The target is a bacterial nucleotidyltransferase.

Target sequence: MNKEFYSLDEKERKRIIDEIRKILQEEENIIFAYLYGSFLNALSFRDIDIGIYLNKIDEKNIEELELKMIKEISKKINLPFEIIDLRVLNYAKNSFLNNIFRTGLLLFTRDEKFLTDLIETTSLEAISNEYISYLSLKELLP

Starting antibody Fv, numbered sequentially along each chain: VH: QVQLVQSGAEVKKPGASVKVSCKAFGYSSGIDYIHWVRQAPGQGLEWVGWITMSPALTNYAQKFQGRVTMTRDTSISTAYMELSRLRSDDTAVYYCARLNYTLYGFDIWGQGTMVTVSS VL: DIQMTQSPSSVSASVGDRVTIACRASESVGNELNWYQQRPGKAPQLLIYAASKLHSGVPSRFSGSGSGTDFTLTINSLQPEDFATYYCQQQDFFDSTFGGGTKLEIK

Predicted structure:
Amino acid sequence: MNKEFYSLDEKERKRIIDEIRKILQEEENIIFAYLYGSFLNALSFRDIDIGIYLNKIDEKNIEELELKMIKEISKKINLPFEIIDLRVLNYAKNSFLNNIFRTGLLLFTRDEKFLTDLIETTSLEAISNEYISYLSLKELLP
Amino acid sequence: QVQLVQSGAEVKKPGASVKVSCKAFGYSSGIDYIHWVRQAPGQGLEWVGWITMSPALTNYAQKFQGRVTMTRDTSISTAYMELSRLRSDDTAVYYCARLNYTLYGFDIWGQGTMVTVSS
Amino acid sequence: DIQMTQSPSSVSASVGDRVTIACRASESVGNELNWYQQRPGKAPQLLIYAASKLHSGVPSRFSGSGSGTDFTLTINSLQPEDFATYYCQQQDFFDSTFGGGTKLEIK
């Protein structure tokens, strides 16, 4: 089912972003959080994309935490919970994580050095992957 | 050890523009938010706005909306603030500062750039 | 927009005194309140963040307290190097607002 597009003015978007930050920042298990996707820049958006990085990974409790956060955010910003796309980044593929670091809005971090090191590692790995992809494509071309 | 180093003092006429630079040393990542704060002689601190280094997102204080433009050049780890249609009451020291997103405070400041607007 | 009101605008005190500076927000800011020290001719320096937490290297004679709308910076046993202007600041994600400042003069 296609999601509806939403349109909010800049002031309301800012309010929503700050409310999301406050809710996520109260959760001690979240080391850092990013907002990304069309909500940042587009005149309209389908969803609000949020990435969180956890200190402790407990696979049994990840879905519970995600659902808890989504429900709290939906209630606070008064928008349907279906538009909130919250993802745990700990297992994200390098290309996805690199895109978030290059284009996303950092909401907060509890550990600046950890985040900085992760950004650098992710960037270096993405450059290597692009070179490997280039070499593979080069062999396929006449 | 992170440092912010700003461009030198400027003297401008009313109606002109000024562009102040803020170069980061010892730290250059995509998480840097550079804020600008000004201080008129003998007066308090006044927030102007911020820019992110990657991507280049901006947010300006309402007072400066339409007169301020913030840009950056990530290849040299430098942020810029340009203020146009200068008036005598824009005479101030202009600081850049880093927001620390662990502390949520400005923990690193540039040395300041004096901008004097006089006829 | 949040407005920050500092009082007093200036205070004169002696070395060894206890000085208290107040900051009031026009609406609740939780604990999102910082204090800065600015010596004459220098850039401001972060002193206290999150209302009450000392920044690295700040002497323990400085303390911050309060939450919501009313905040206090306290300097115990004032030293000659504490001659400066002090600013409170509210910082949410997007916007920043400074108080008007309090100039501390040492007799």

All structures and binding effects described here are computational predictions rather than measurements.

The first round makes heavy-chain I31L in CDR-H1, and predicted affinity is essentially unchanged. Isoleucine rests against target L106, E112 and L115, whereas leucine meets L115 and I119. One hydrophobic contact appears to substitute for another, and the starting design remains the reference, the best design so far.

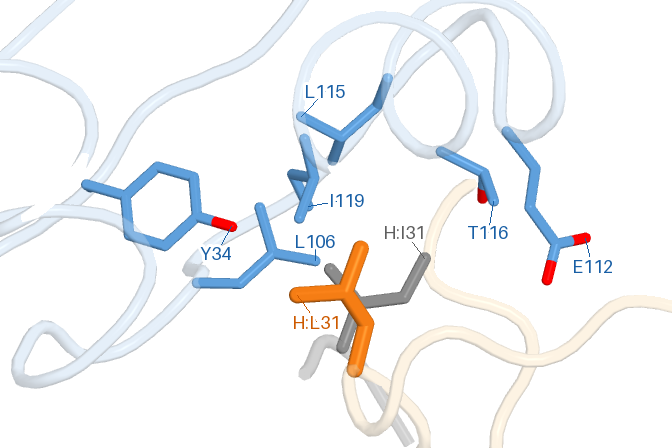
Heavy-chain I31L near target L106, E112, L115 and I119, with the old side chain gray, the new one orange and target residues blue. Here and below, any dashes link polar atoms that lie close in one sampled model; the discussion ignores those that don't recur across predictions.

Round two combines heavy-chain S54L and Y101Q, which together are predicted to improve binding. In CDR-H2, serine's hydrogen bond to the backbone of target R102 gives way to leucine packing against that residue, while heavy-chain P55 and L57 gain contact with target R102 and L105, respectively. In CDR-H3, glutamine keeps tyrosine's contact with target L106 and loses F108, but its backbone now hydrogen bonds to E112 and the backbone of T109. Closer pairing with the target strand may help, although this round cannot separate the mutations. Both enter the reference.

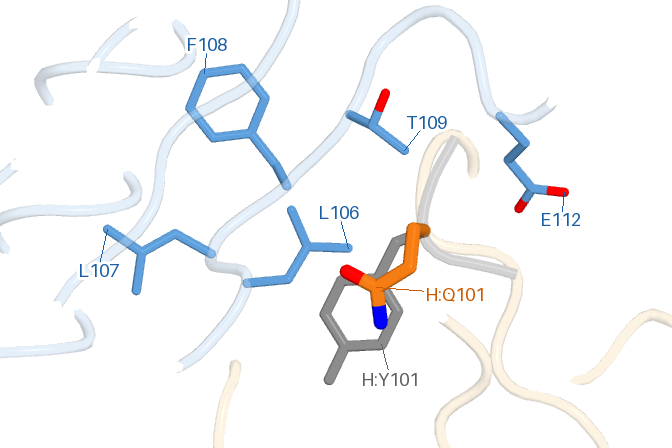
Heavy-chain Y101Q beside target L106, F108, T109 and E112.

Heavy-chain I31L returns with heavy-chain Y104L in round three, leaving predicted affinity about level. Position 31 loses contact with target T116. At position 104, tyrosine lies against target R21 and hydrogen bonds to the L107 backbone, while leucine only grazes R21. The salt bridge from heavy-chain R98 to target E112 also disappears, though heavy-chain S29 gains a hydrogen bond to E112. The contacts do not readily explain why these losses are tolerated. Neither mutation is kept.

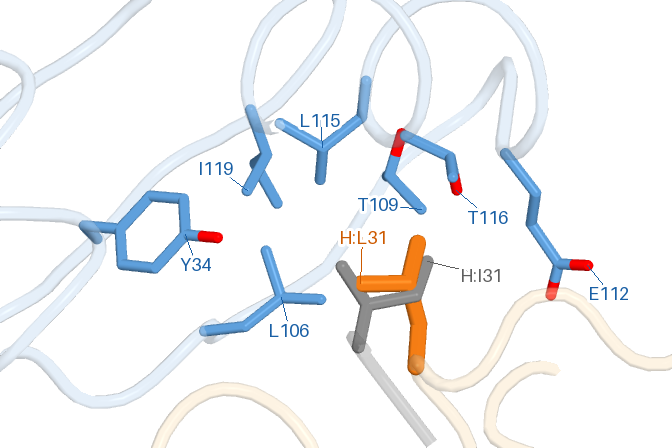
Heavy-chain I31L among target L106, E112, L115 and T116.

In round four, light-chain F94Y in CDR-L3 has no appreciable effect on predicted binding. Both rings sit against K14 and I17 on a target helix, and the added hydroxyl finds no steady partner. The reference retains phenylalanine.

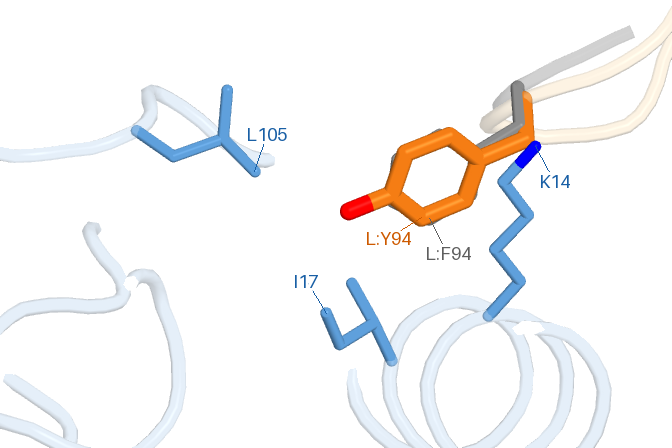
Light-chain F94Y with target K14, I17 and L105.

Round five pairs heavy-chain P55A with light-chain D95E, and predicted affinity holds steady. Alanine keeps proline's contact with target T103 but not R102, and neighboring heavy-chain L54 moves from target R102 to I119. The light-chain aspartate only brushes target K14, and glutamate makes no lasting contact, so both mutated positions seem peripheral. The reference stands.

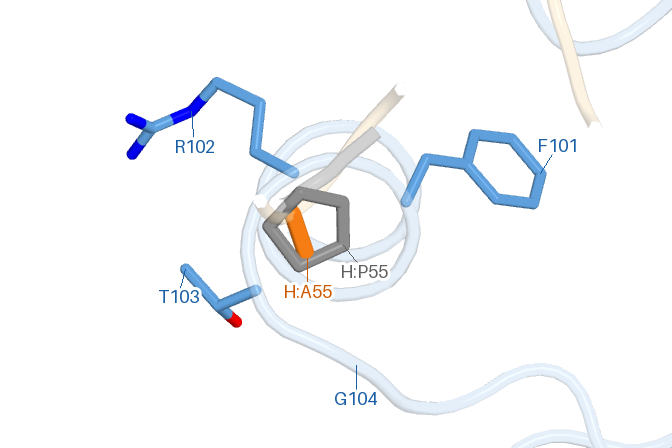
Heavy-chain P55A beside target F101, R102, T103 and G104.

With heavy-chain L57R and light-chain F93Y in round six, predicted affinity decreases. Arginine trades leucine's packing against target L105 for a hydrogen bond to the T103 backbone, and heavy-chain Y33 also loses contact with L105. The new tyrosine preserves phenylalanine's contacts with target I17, D18 and L105 through L107, adding a hydrogen bond to the L106 backbone. Uncovering L105 or burying a hydroxyl among nonpolar groups could each outweigh the new bonds. The pair is dropped.

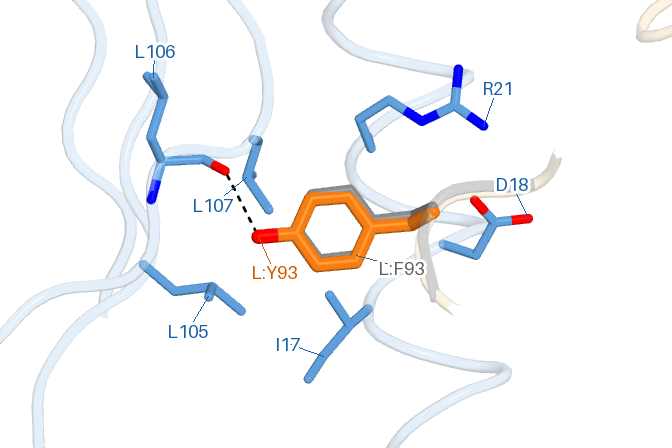
Light-chain F93Y among target I17, D18, L105, L106 and L107.

Round seven introduces heavy-chain Y104I, which is predicted to impair binding severely. The contact with target R21 and the bond to the L107 backbone vanish, and isoleucine lies against E112 in a shifted pose. Heavy-chain I31 also leaves target L106, E112 and L115. Since leucine lacks the same hydrogen bond in round three with little consequence, the cause may be a poor fit of the beta-branched isoleucine. Tyrosine stays.

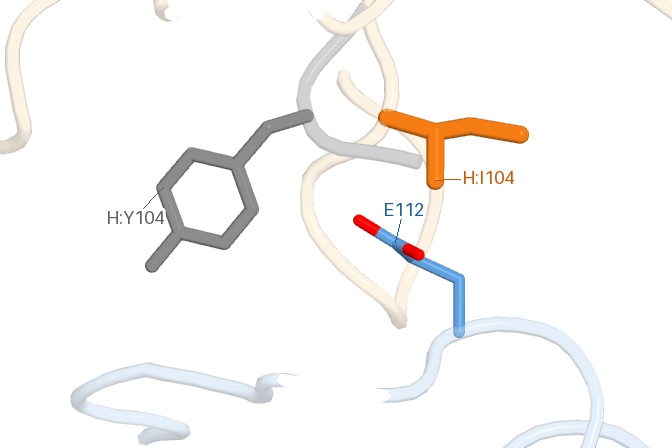
Heavy-chain Y104I near target E112, with the old binder laid onto the new pose.

Light-chain F93L follows in round eight, and predicted affinity increases. Leucine keeps the packing and backbone hydrogen bond with target D18 but gives up the ring's contacts with I17 and L105 through L107. Adjacent light-chain F94 now reaches target L105. A smaller nonpolar residue may let the loop settle more comfortably, though the contacts alone do not account for the gain. This variant becomes the reference.

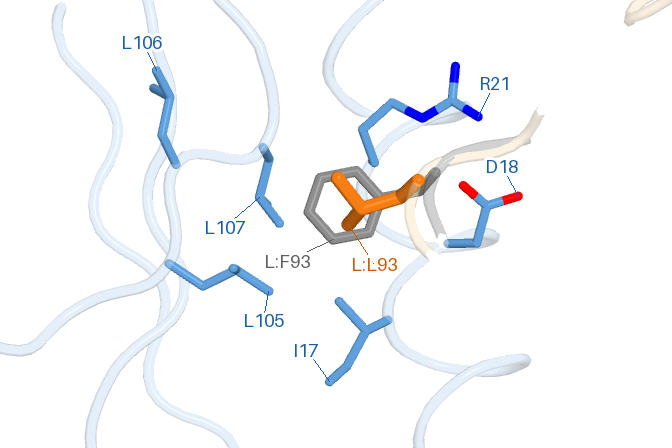
Light-chain F93L with target I17, D18, L105, L106 and L107.

In round nine, light-chain F94E sharply decreases predicted affinity. Phenylalanine spans target K14, I17 and L105, whereas glutamate touches only R15. Despite the basic residues nearby, this site seems to call for a ring covering nonpolar surface, including the lysine's hydrocarbon stem. The mutation is discarded.

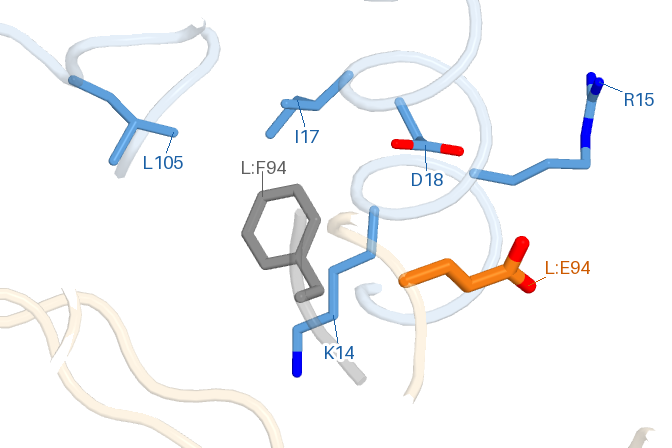
Light-chain F94E near target K14, R15, I17 and L105.

Round ten brings heavy-chain G30V and light-chain F94W, a combination predicted to improve binding. Where glycine has no stable contact, valine meets T116 and I119 on a target helix. Tryptophan still covers target K14, I17 and L105 and adds a hydrogen bond to the K14 backbone, which phenylalanine's ring cannot supply. The added packing, the bond or both may be responsible, and both mutations are carried forward.

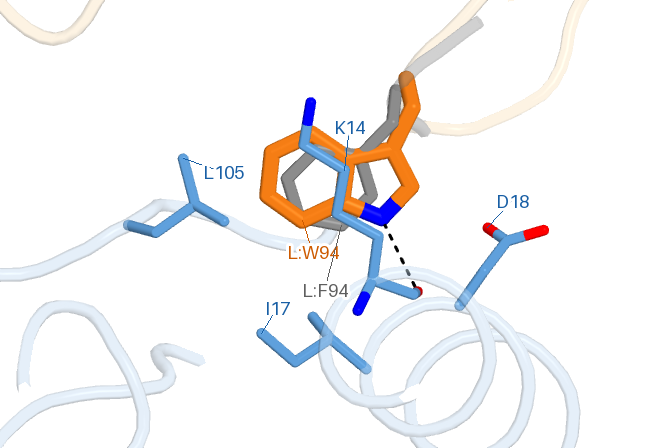
Light-chain F94W beside target K14, I17, D18 and L105.

When heavy-chain W50P and R98F are made in round eleven, predicted affinity decreases. Phenylalanine scarcely reaches target E112, with which arginine forms a salt bridge. Proline removes a marginal contact with target L105 and may distort the strand leading into CDR-H2. Heavy-chain I31 also loses target L106, E112 and L115. Because round three tolerates loss of the salt bridge, this wider disturbance may matter more. The reference is unchanged.

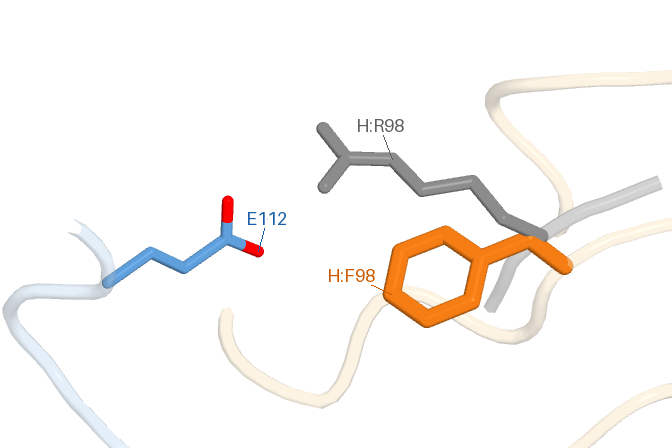
Heavy-chain R98F with target E112.

Light-chain L93N, in round twelve, is predicted to impair binding. Asparagine retains the backbone hydrogen bond to target D18 and gains a bond to R21, but loses the packing against I17, D18 and L107 that leucine makes in the current reference. A polar amide seems a poor match for this largely hydrophobic site, and leucine is retained.

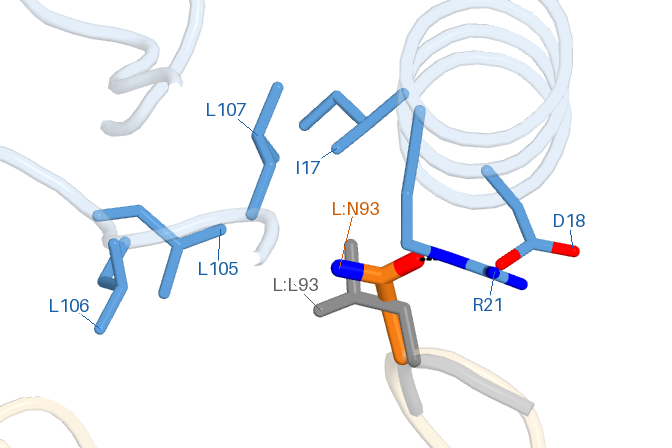
Light-chain L93N among target I17, D18, R21 and L107.

Round thirteen joins heavy-chain L57M to light-chain W94E, and predicted affinity decreases. Methionine keeps contact with target L105 and extends to L40 and G104. Glutamate still touches target K14 but loses I17, L105 and tryptophan's hydrogen bond, while light-chain D95 gains a salt bridge to K14. Round nine makes glutamate the likelier cause, though methionine is not tested alone. Neither is adopted.

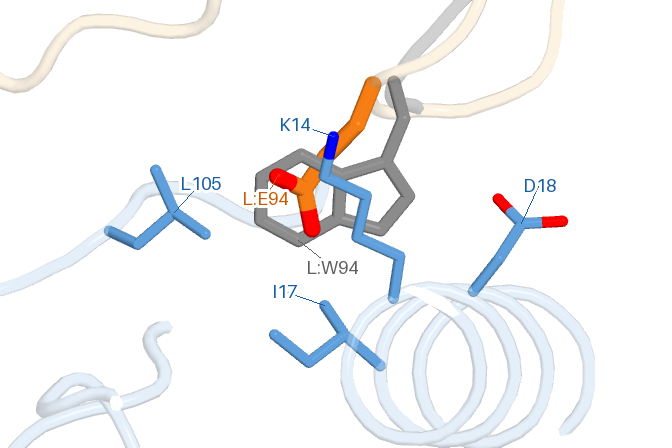
Light-chain W94E near target K14, I17, D18 and L105.

In round fourteen, the heavy-chain reversion L54S makes little difference to predicted binding. Leucine's packing against target F101 and R102 is replaced by a hydrogen bond to the F101 backbone, apparently an even exchange. This suggests that heavy-chain Y101Q contributes more to round two, although the background now differs. The reference keeps leucine.

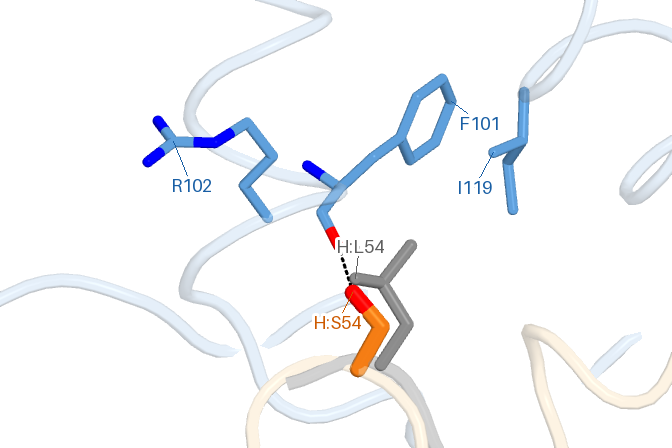
Heavy-chain L54S beside target F101, R102 and I119.

Round fifteen tests heavy-chain Q101H with light-chain W94F, and predicted affinity stays much the same. Histidine preserves the contact with target L106 and the backbone pairing with T109, but not the bond to E112. Phenylalanine covers target K14, I17 and L105 without tryptophan's hydrogen bond. Both lost bonds therefore seem dispensable, hinting at a role for heavy-chain G30V in round ten without isolating it. Neither mutation is carried forward.

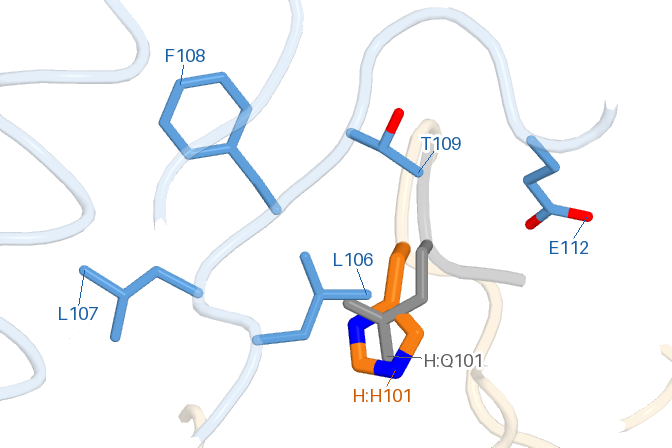
Heavy-chain Q101H with target L106, F108, T109 and E112.

The best design overall is the round-ten reference, carrying heavy-chain G30V, S54L and Y101Q and light-chain F93L and F94W. Its predicted affinity is far above that of the start, and its interface is modelled with confidence.

Final sequence: VH: QVQLVQSGAEVKKPGASVKVSCKAFGYSSVIDYIHWVRQAPGQGLEWVGWITMLPALTNYAQKFQGRVTMTRDTSISTAYMELSRLRSDDTAVYYCARLNQTLYGFDIWGQGTMVTVSS VL: DIQMTQSPSSVSASVGDRVTIACRASESVGNELNWYQQRPGKAPQLLIYAASKLHSGVPSRFSGSGSGTDFTLTINSLQPEDFATYYCQQQDLWDSTFGGGTKLEIK

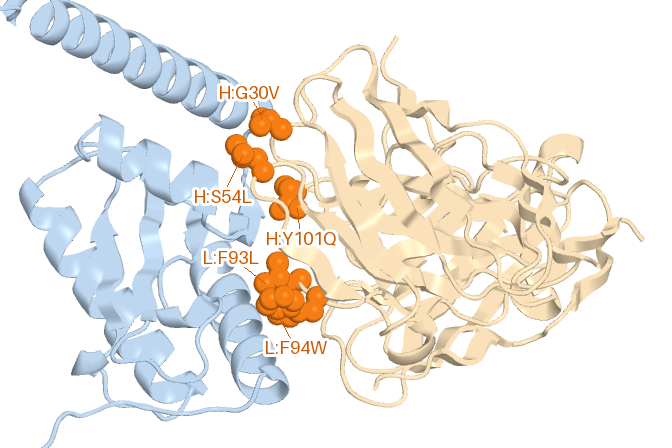
The final complex, with the target pale blue, the binder pale orange and side chains that differ from the start as orange spheres.

The predictions favor a binder that covers the target's L105 to T109 strand and its flanking helices with nonpolar side chains, while hydrogen bonding to the strand's backbone through heavy-chain Y33, Q101, T102 and Y104. Near target K14, I17 and D18, they prefer leucine at light-chain 93 and an aromatic ring at light-chain 94. Along target E112 to I119, the favored design places compact hydrophobic residues at heavy-chain 30 and 31 and pairs heavy-chain R98 with E112. Glutamine, or probably histidine, suits heavy-chain 101, while heavy-chain 54 and 55 appear permissive. The predictions argue against glutamate at light-chain 94, asparagine at light-chain 93 and isoleucine at heavy-chain 104. They also disfavor two combinations tested only as pairs, heavy-chain W50P with R98F and heavy-chain L57R with light-chain F93Y. Around target I17 and L105, new polar contacts are not expected to repay lost hydrophobic packing.